Engineer: We have a 93-residue minibinder against a DUF4440 domain-containing protein from Alphaproteobacteria.

Target sequence: MGFQDDLTAAATEELDRAMSLGWAQLSKHTPWGDTFEGFTPEGREVCFERAYMWEGGSGGDIRVEVSVYEPRAFEDGVRLTRMITKDGSDG

Starting design: PVQEIEIEDEDGNVLLELRFEGRVFDYKRKGPDDLYVSPVTFRPAEDDPNTIEIEAEVRNRDDDVVEELEADLELDDDGNVVDVDAEVERVPQ

A model of the two together, with the target as the first chain:
């Protein structure tokens, strides 16, 4: 698995985890962002940054973003974005 | 309307660019080539959901924290930023 594919897989996993919480749970924390350390599927040590942000206004759709990067190399990382709507659909 | 806010350190380097449109919030990391802004955390204030608390660290290429950024942004009910209280402090090396 290539470097970018490995980071993308890690970001996808975290993004899927956030999406599984659902709109009601995410809305309690939005706008919100944090950072934590972890490992990619290939075992690379990385930083994860997560963010939940209102897309069109408070109480509406929530944009979920996950960035994954190696320490000191944020600009070489990947960022994935997904939308969650109040009805629980992916948009 | 779109509001853009830049938070600078004492040397005039823009560290974060914040963007608000209504209650839509976004940010971009800036900073000179030899520094990077990470992590960036933000959350609504515990007793005031119209205040967004932001914290960030600025690191050098050796991953040492060289500056710390704290900001409080106060929004009105329409999502306009009405107050910015930002501070960037150097971390002794």
């Amino acid at each position: 698995m290539g470097f970018q594919d490995d980071l993308t897989a890690a970001a996808t996993e975290e993004l899927d985890r956030a999406m599984s919480l659902g709109w009601a749970q995410l809305s309690k924390h939005t706008p919100w962002g944090d950072t934590f350390e972890g490992f990619t599927p290939e075992g690379r040590e990385v930083c994860f940054e997560r963010a939940y942000m209102w897309e069109g206004g408070s109480g509406g759709d929530i944009r979920v973003e996950v960035s994954v990067y190696e320490p000191r190399a944020f600009e070489d990382g990947v960022r994935l974005t997904r939308m969650i709507t109040k009805d629980g659909s992916d948009g | 309307p779109v509001q853009e806010i830049e938070i600078e350190d004492e040397d005039g380097n823009v560290l974060l660019e914040l963007r608000f449109e209504g209650r839509v919030f976004d940010y971009k990391r800036k900073g000179p080539d030899d520094l990077y802004v990470s992590p960036v955390t933000f959350r609504p204030a515990e007793d005031d959901p119209n205040t967004i608390e932001i914290e960030a660290e600025v690191r050098n290429r050796d991953d040492d924290v060289v500056e710390e950024l704290e900001a409080d942004l106060e929004l009105d009910d329409d999502g306009n930023v009405v107050d910015v209280d930002a501070e960037v402090e150097r971390v002794p090396q």

How does it sit?

Analyst: Its strands and loops lie against the target's sheet and nearby loops. Binder F42 packs on target P31, W32, G33, A51 and M53, and forms a backbone hydrogen bond with G33. Binder D26 and R29 form salt bridges with target R63 and E49, respectively. All structures and outcomes here are computed, and only experiments could confirm them.

Engineer: With that as the reference, what does D26→E + R61→G + D62→N do?

Analyst: Predicted affinity falls, and the binder has no reliable placement. Lengthening strand residue D26 may upset its bridge to target R63, while glycine may loosen the loop where R61's backbone bonds to target R72. D62 only grazed that arginine.

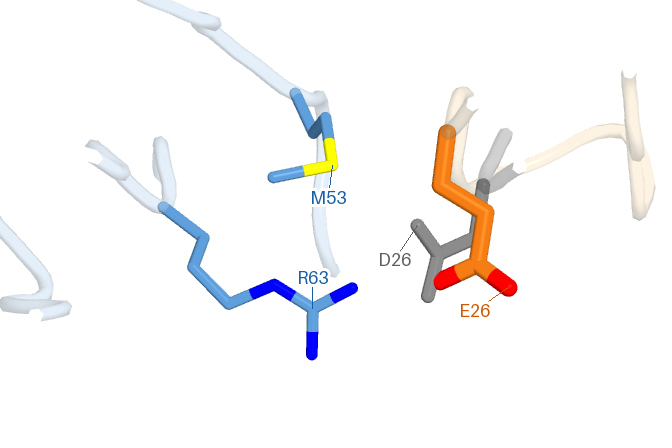
D26→E near target M53 and R63, with the old side chain gray, the new one orange and target residues blue. Throughout, dashed lines are the polar contacts of just the one model drawn; the description keeps to bonds found in a majority of the models.

Engineer: And V24→T + F42→M + P44→Q?

Analyst: This variant is less likely to bind, by the model, and its position is uncertain. V24 and P44 had marginal contacts, so I suspect the loss of F42's flat ring, which flexible methionine may imitate poorly.

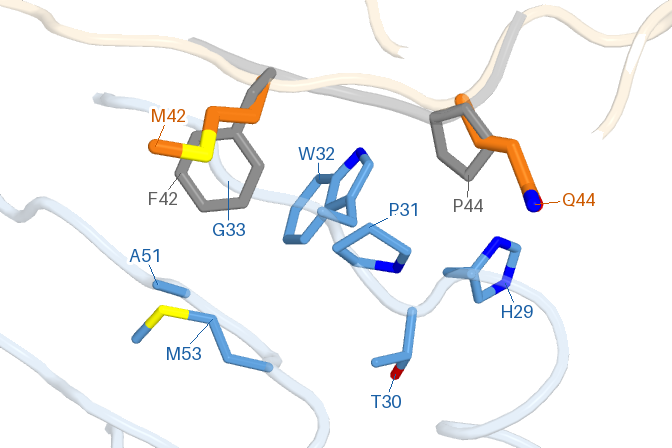
F42→M and P44→Q overlaid on the reference pose, near target P31, G33 and M53.

Engineer: What about V24→D + F42→I?

Analyst: The calculation disfavors it and finds no convincing arrangement. Isoleucine stays hydrophobic but lacks the ring's reach. The new charge near target W54 could also contribute.

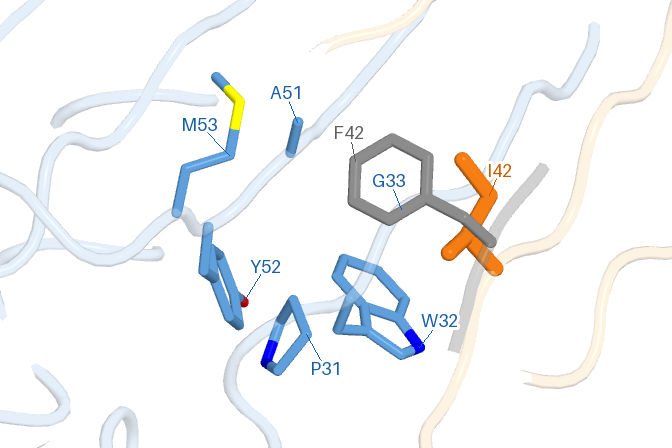
F42→I beside target P31, W32, A51 and M53.

Engineer: How does D26→M + F42→N + D63→Y fare?

Analyst: It is predicted to bind more weakly, without a settled orientation. Methionine cannot form the salt bridge to target R63, and polar asparagine seems ill suited to F42's largely nonpolar patch. Tyrosine also adds bulk where loop residue D63 met target R72.

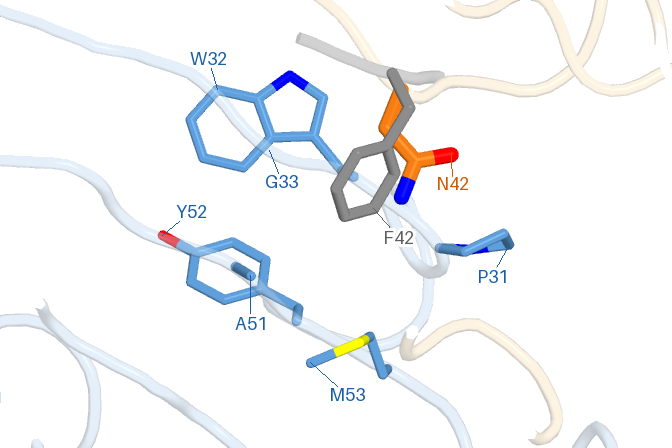
F42→N overlaid on the reference pose, near target P31, A51 and M53.

Engineer: What happens with P39→G + T41→S + I52→F?

Analyst: Predicted affinity rises, making this the reference. Binder positions 39 and 41 ease away from target T35 and D34, and binder R23 stops packing on target S58. F52 meets target P31, as isoleucine did. A ring may suit that proline better, or glycine may relax the loop, but neither is tested alone.

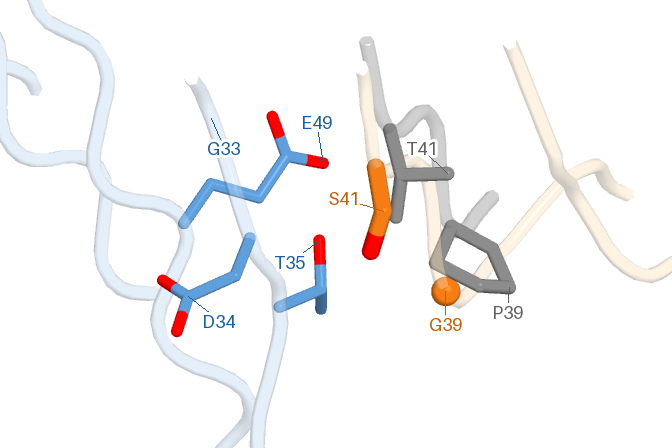
T41→S and P39→G near target G33, D34, T35 and E49.

Engineer: From there, F25→M + R29→E + R61→Q?

Analyst: The predicted effect is strongly negative, with no dependable complex. Strand residue R29 paired with target E49 and packed on F74, so glutamate probably turns attraction into repulsion. F25's light touch on target M53 and R61's backbone bond to R72 may also suffer.

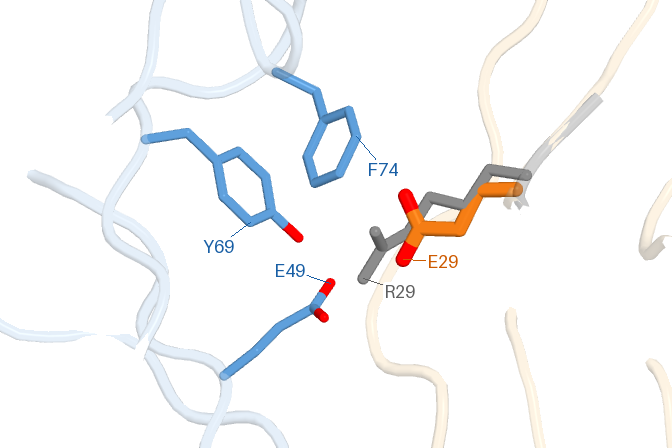
R29→E overlaid on the reference pose, near target E49, Y69 and F74.

Engineer: And F25→D + G39→S + S41→H + F52→T?

Analyst: Predicted affinity drops sharply, and the docking is unresolved. Polar groups replace two binder rings, including the one on target P31, while positions 39 and 41 grow beside target T35. Lost hydrophobic packing or crowding could be responsible.

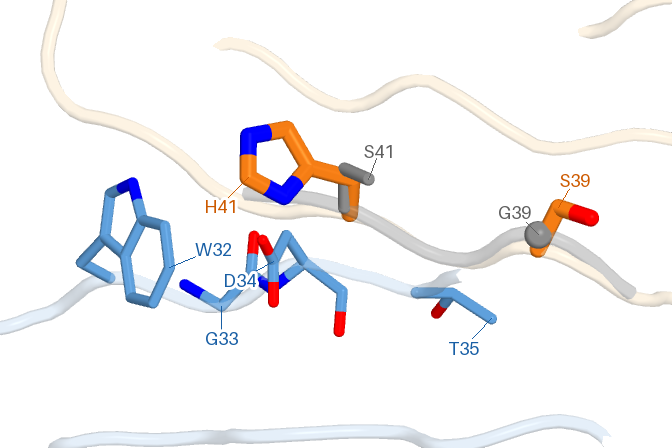
S41→H and G39→S overlaid on the reference pose, near target G33, D34 and T35.

Engineer: What does V24→H + F25→L give?

Analyst: A variant much less likely to bind, by the model, with no clear placement. In this reference, strand residue V24 packs on target W54, where larger, polar histidine may fit badly. F25 only brushes target M53, though its ring could support the binder's fold.

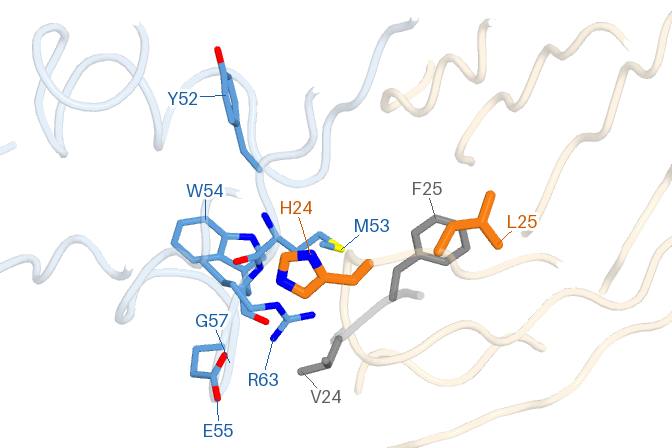
V24→H and F25→L overlaid on the reference pose, near target M53, W54 and G57.

Engineer: How about K30→Y + G39→P + E67→K?

Analyst: It is disfavored by the calculation, and its orientation is uncertain. Binder K30 and E67 had no steady target contacts. Restoring proline near target T35 may restrict the loop, although the other mutations could act indirectly.

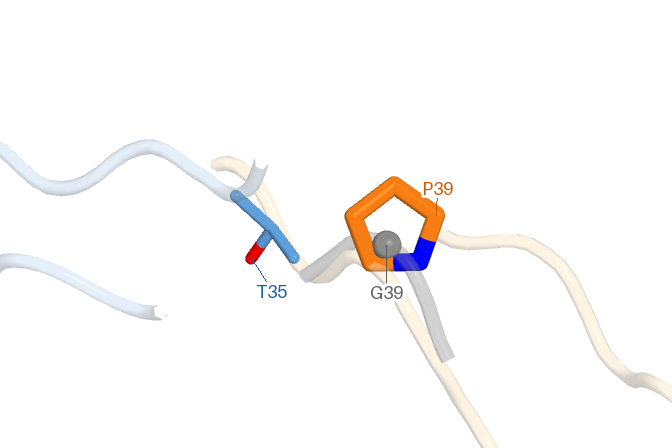
G39→P overlaid on the reference pose, beside target T35.

Engineer: And S38→T + D63→G?

Analyst: This is predicted to bind much more tightly and becomes the reference. Strand residue S38 only skimmed target Y69, whereas threonine packs on F74, plausibly through its extra methyl. Binder Y36 gains packing on target F74 and E75, plus a hydrogen bond to E75. Position 63 still just grazes the target, but glycine may help its loop settle.

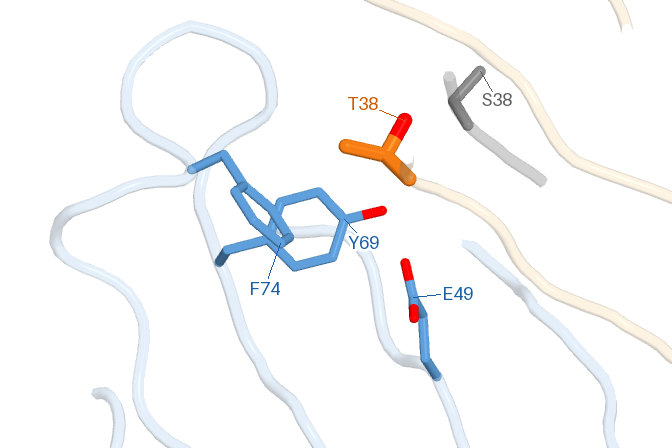
S38→T near target E49, Y69 and F74.

Engineer: What comes of Y36→V + V40→A + D62→K?

Analyst: The predicted effect is negative. Binder positions 40 and 62 keep their backbone bonds to target T35 and R72. V36 still meets target F74 but loses E75, suggesting that valine is too short. Lysine beside R72 may also be unwelcome.

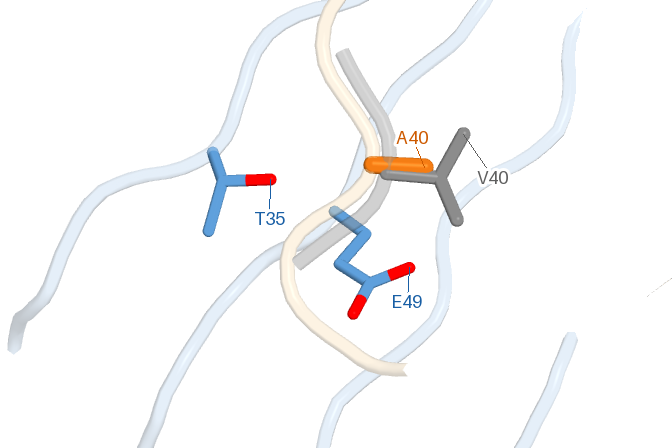
V40→A near target T35 and E49.

Engineer: And V24→I + F25→G + F42→Y?

Analyst: The calculation heavily disfavors it and cannot place it confidently. Glycine removes the ring now packing on target P31 and may destabilize the strand. Tyrosine adds a hydroxyl to F42's closely packed site, and isoleucine adds bulk against target W54.

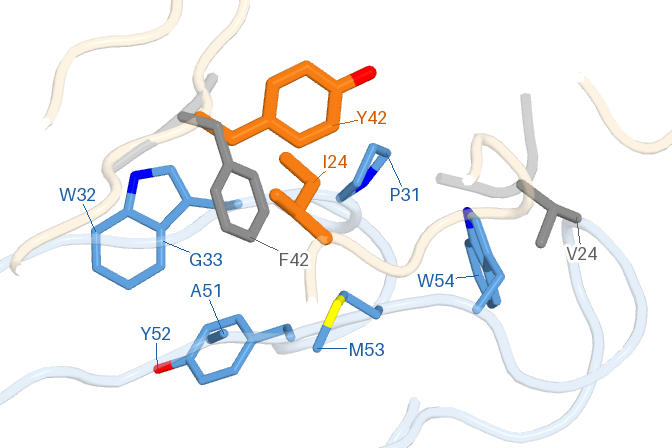
F42→Y and V24→I overlaid on the reference pose, near target P31, M53 and W54.

Engineer: What about R23→G + Y36→F?

Analyst: Predicted affinity is about unchanged, so the reference stays. Loop residue R23 had only glancing contacts. F36 packs on target F74 and E75 without tyrosine's hydrogen bond, suggesting that the ring matters more than the hydroxyl. Binder G39 and V40 also lose their backbone bonds to target T35.

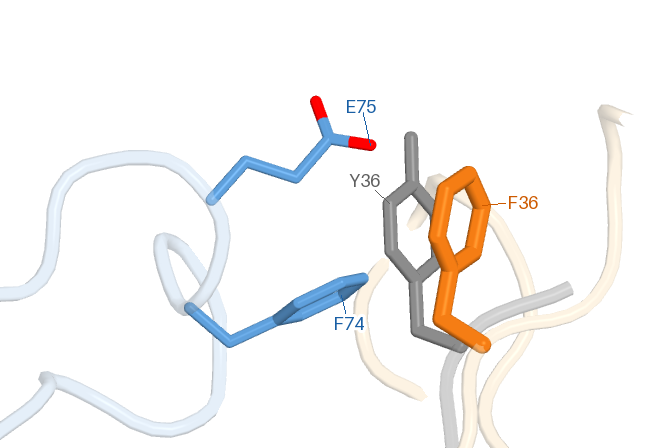
Y36→F beside target F74 and E75.

Engineer: How does Y27→E + R29→Y + Y36→M + F52→L do?

Analyst: It is predicted to bind far more weakly. Binder Y27 packed on target M53, but glutamate sits near the like-charged E49, and Y29 gives up the bridge to that same residue. Both probably hurt. M36 trades target E75 for R72, L52 keeps P31, and binder T38 loses its packing on F74.

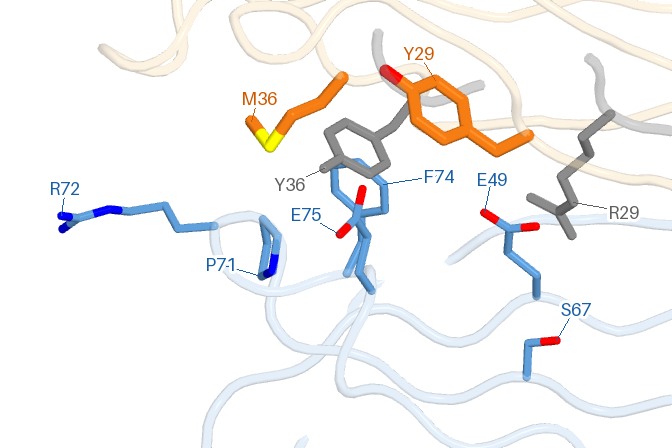
Y36→M and R29→Y near target E49, R72, F74 and E75.

Engineer: And R23→G + Y36→F + P44→A + L69→I?

Analyst: The calculation favors it, and all four carry into the reference. F36 again packs on target F74 and E75. The first two mutations were neutral together, which points to the added pair. Neither A44 nor I69 steadily touches the target, so the contacts leave the gain unexplained.

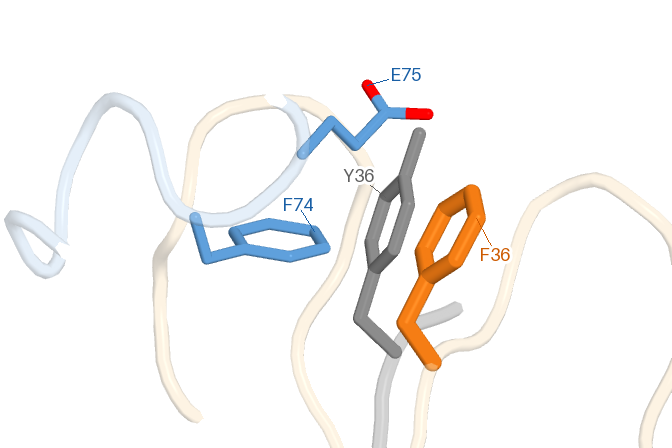
Y36→F next to target F74 and E75.

Engineer: What does F36→I + F42→Y + R43→K do?

Analyst: Predicted affinity falls steeply, and the binder shifts. Y42 leaves the patch around target P31 for P71, I36 moves from F74 and E75 to A51, and K43 lacks arginine's hydrogen bond to the G33 backbone. The bridges from binder D26 to target R63 and binder R61 to target E75 also break. Both variants containing Y42 fare badly, hinting that its hydroxyl does not fit.

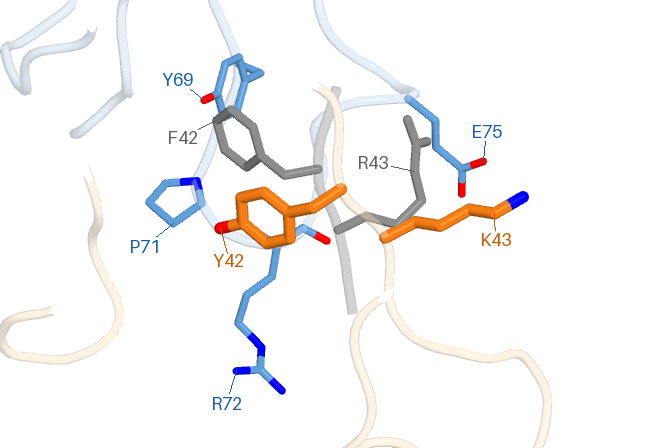
F42→Y and R43→K near target Y69, P71, R72 and E75, with the old binder overlaid on the new pose.

Engineer: And K28→E + E67→L + D85→E?

Analyst: It is more likely to bind, by the model, and becomes the reference. None of these strand positions steadily contacts the target, before or after. Elsewhere, binder R29 gains packing on target F74, and T38 on Y69, so the effect is probably indirect.

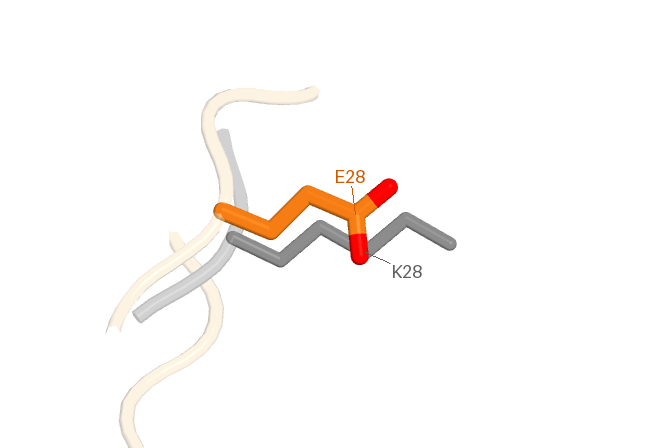
K28→E, with no target residue close enough to draw.

Engineer: Which design is best overall?

Analyst: That last variant, with a confidently modelled interface and much higher predicted affinity than the start. It carries R23→G + K28→E + Y36→F + S38→T + P39→G + T41→S + P44→A + I52→F + D63→G + E67→L + L69→I + D85→E.

Final design: PVQEIEIEDEDGNVLLELRFEGGVFDYERKGPDDLFVTGVSFRAAEDDPNTFEIEAEVRNRDGDVVLEIEADLELDDDGNVVDVEAEVERVPQ

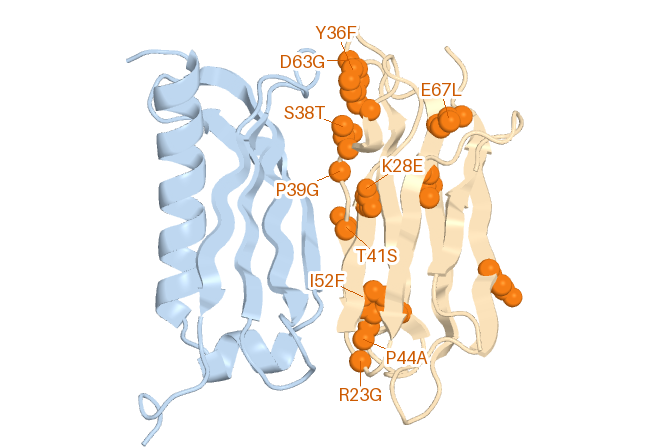
The final complex, with the target pale blue, the binder pale orange and side chains differing from the start as orange spheres.

Engineer: So what does this target want from a binder?

Analyst: The predictions favor aromatic packing supported by matched charges. Binder F42 covers the patch from target P31 to G33, A51 and M53. Binder F20, F25 and F52 also meet P31, while Y27 rests on M53 and compact V24 on W54. Around target F74, they favor an aromatic ring at binder position 36 and threonine at 38, with glycine at 39 bonding through its backbone to target E49 and Y69. Binder D26, R29 and R61 pair with target R63, E49 and E75, respectively.

They disfavor variants that replace F42 or F25, put acids near target E49, or swap the ring at 36 for an aliphatic side chain. Every variant combines mutations, so these individual preferences remain inferences.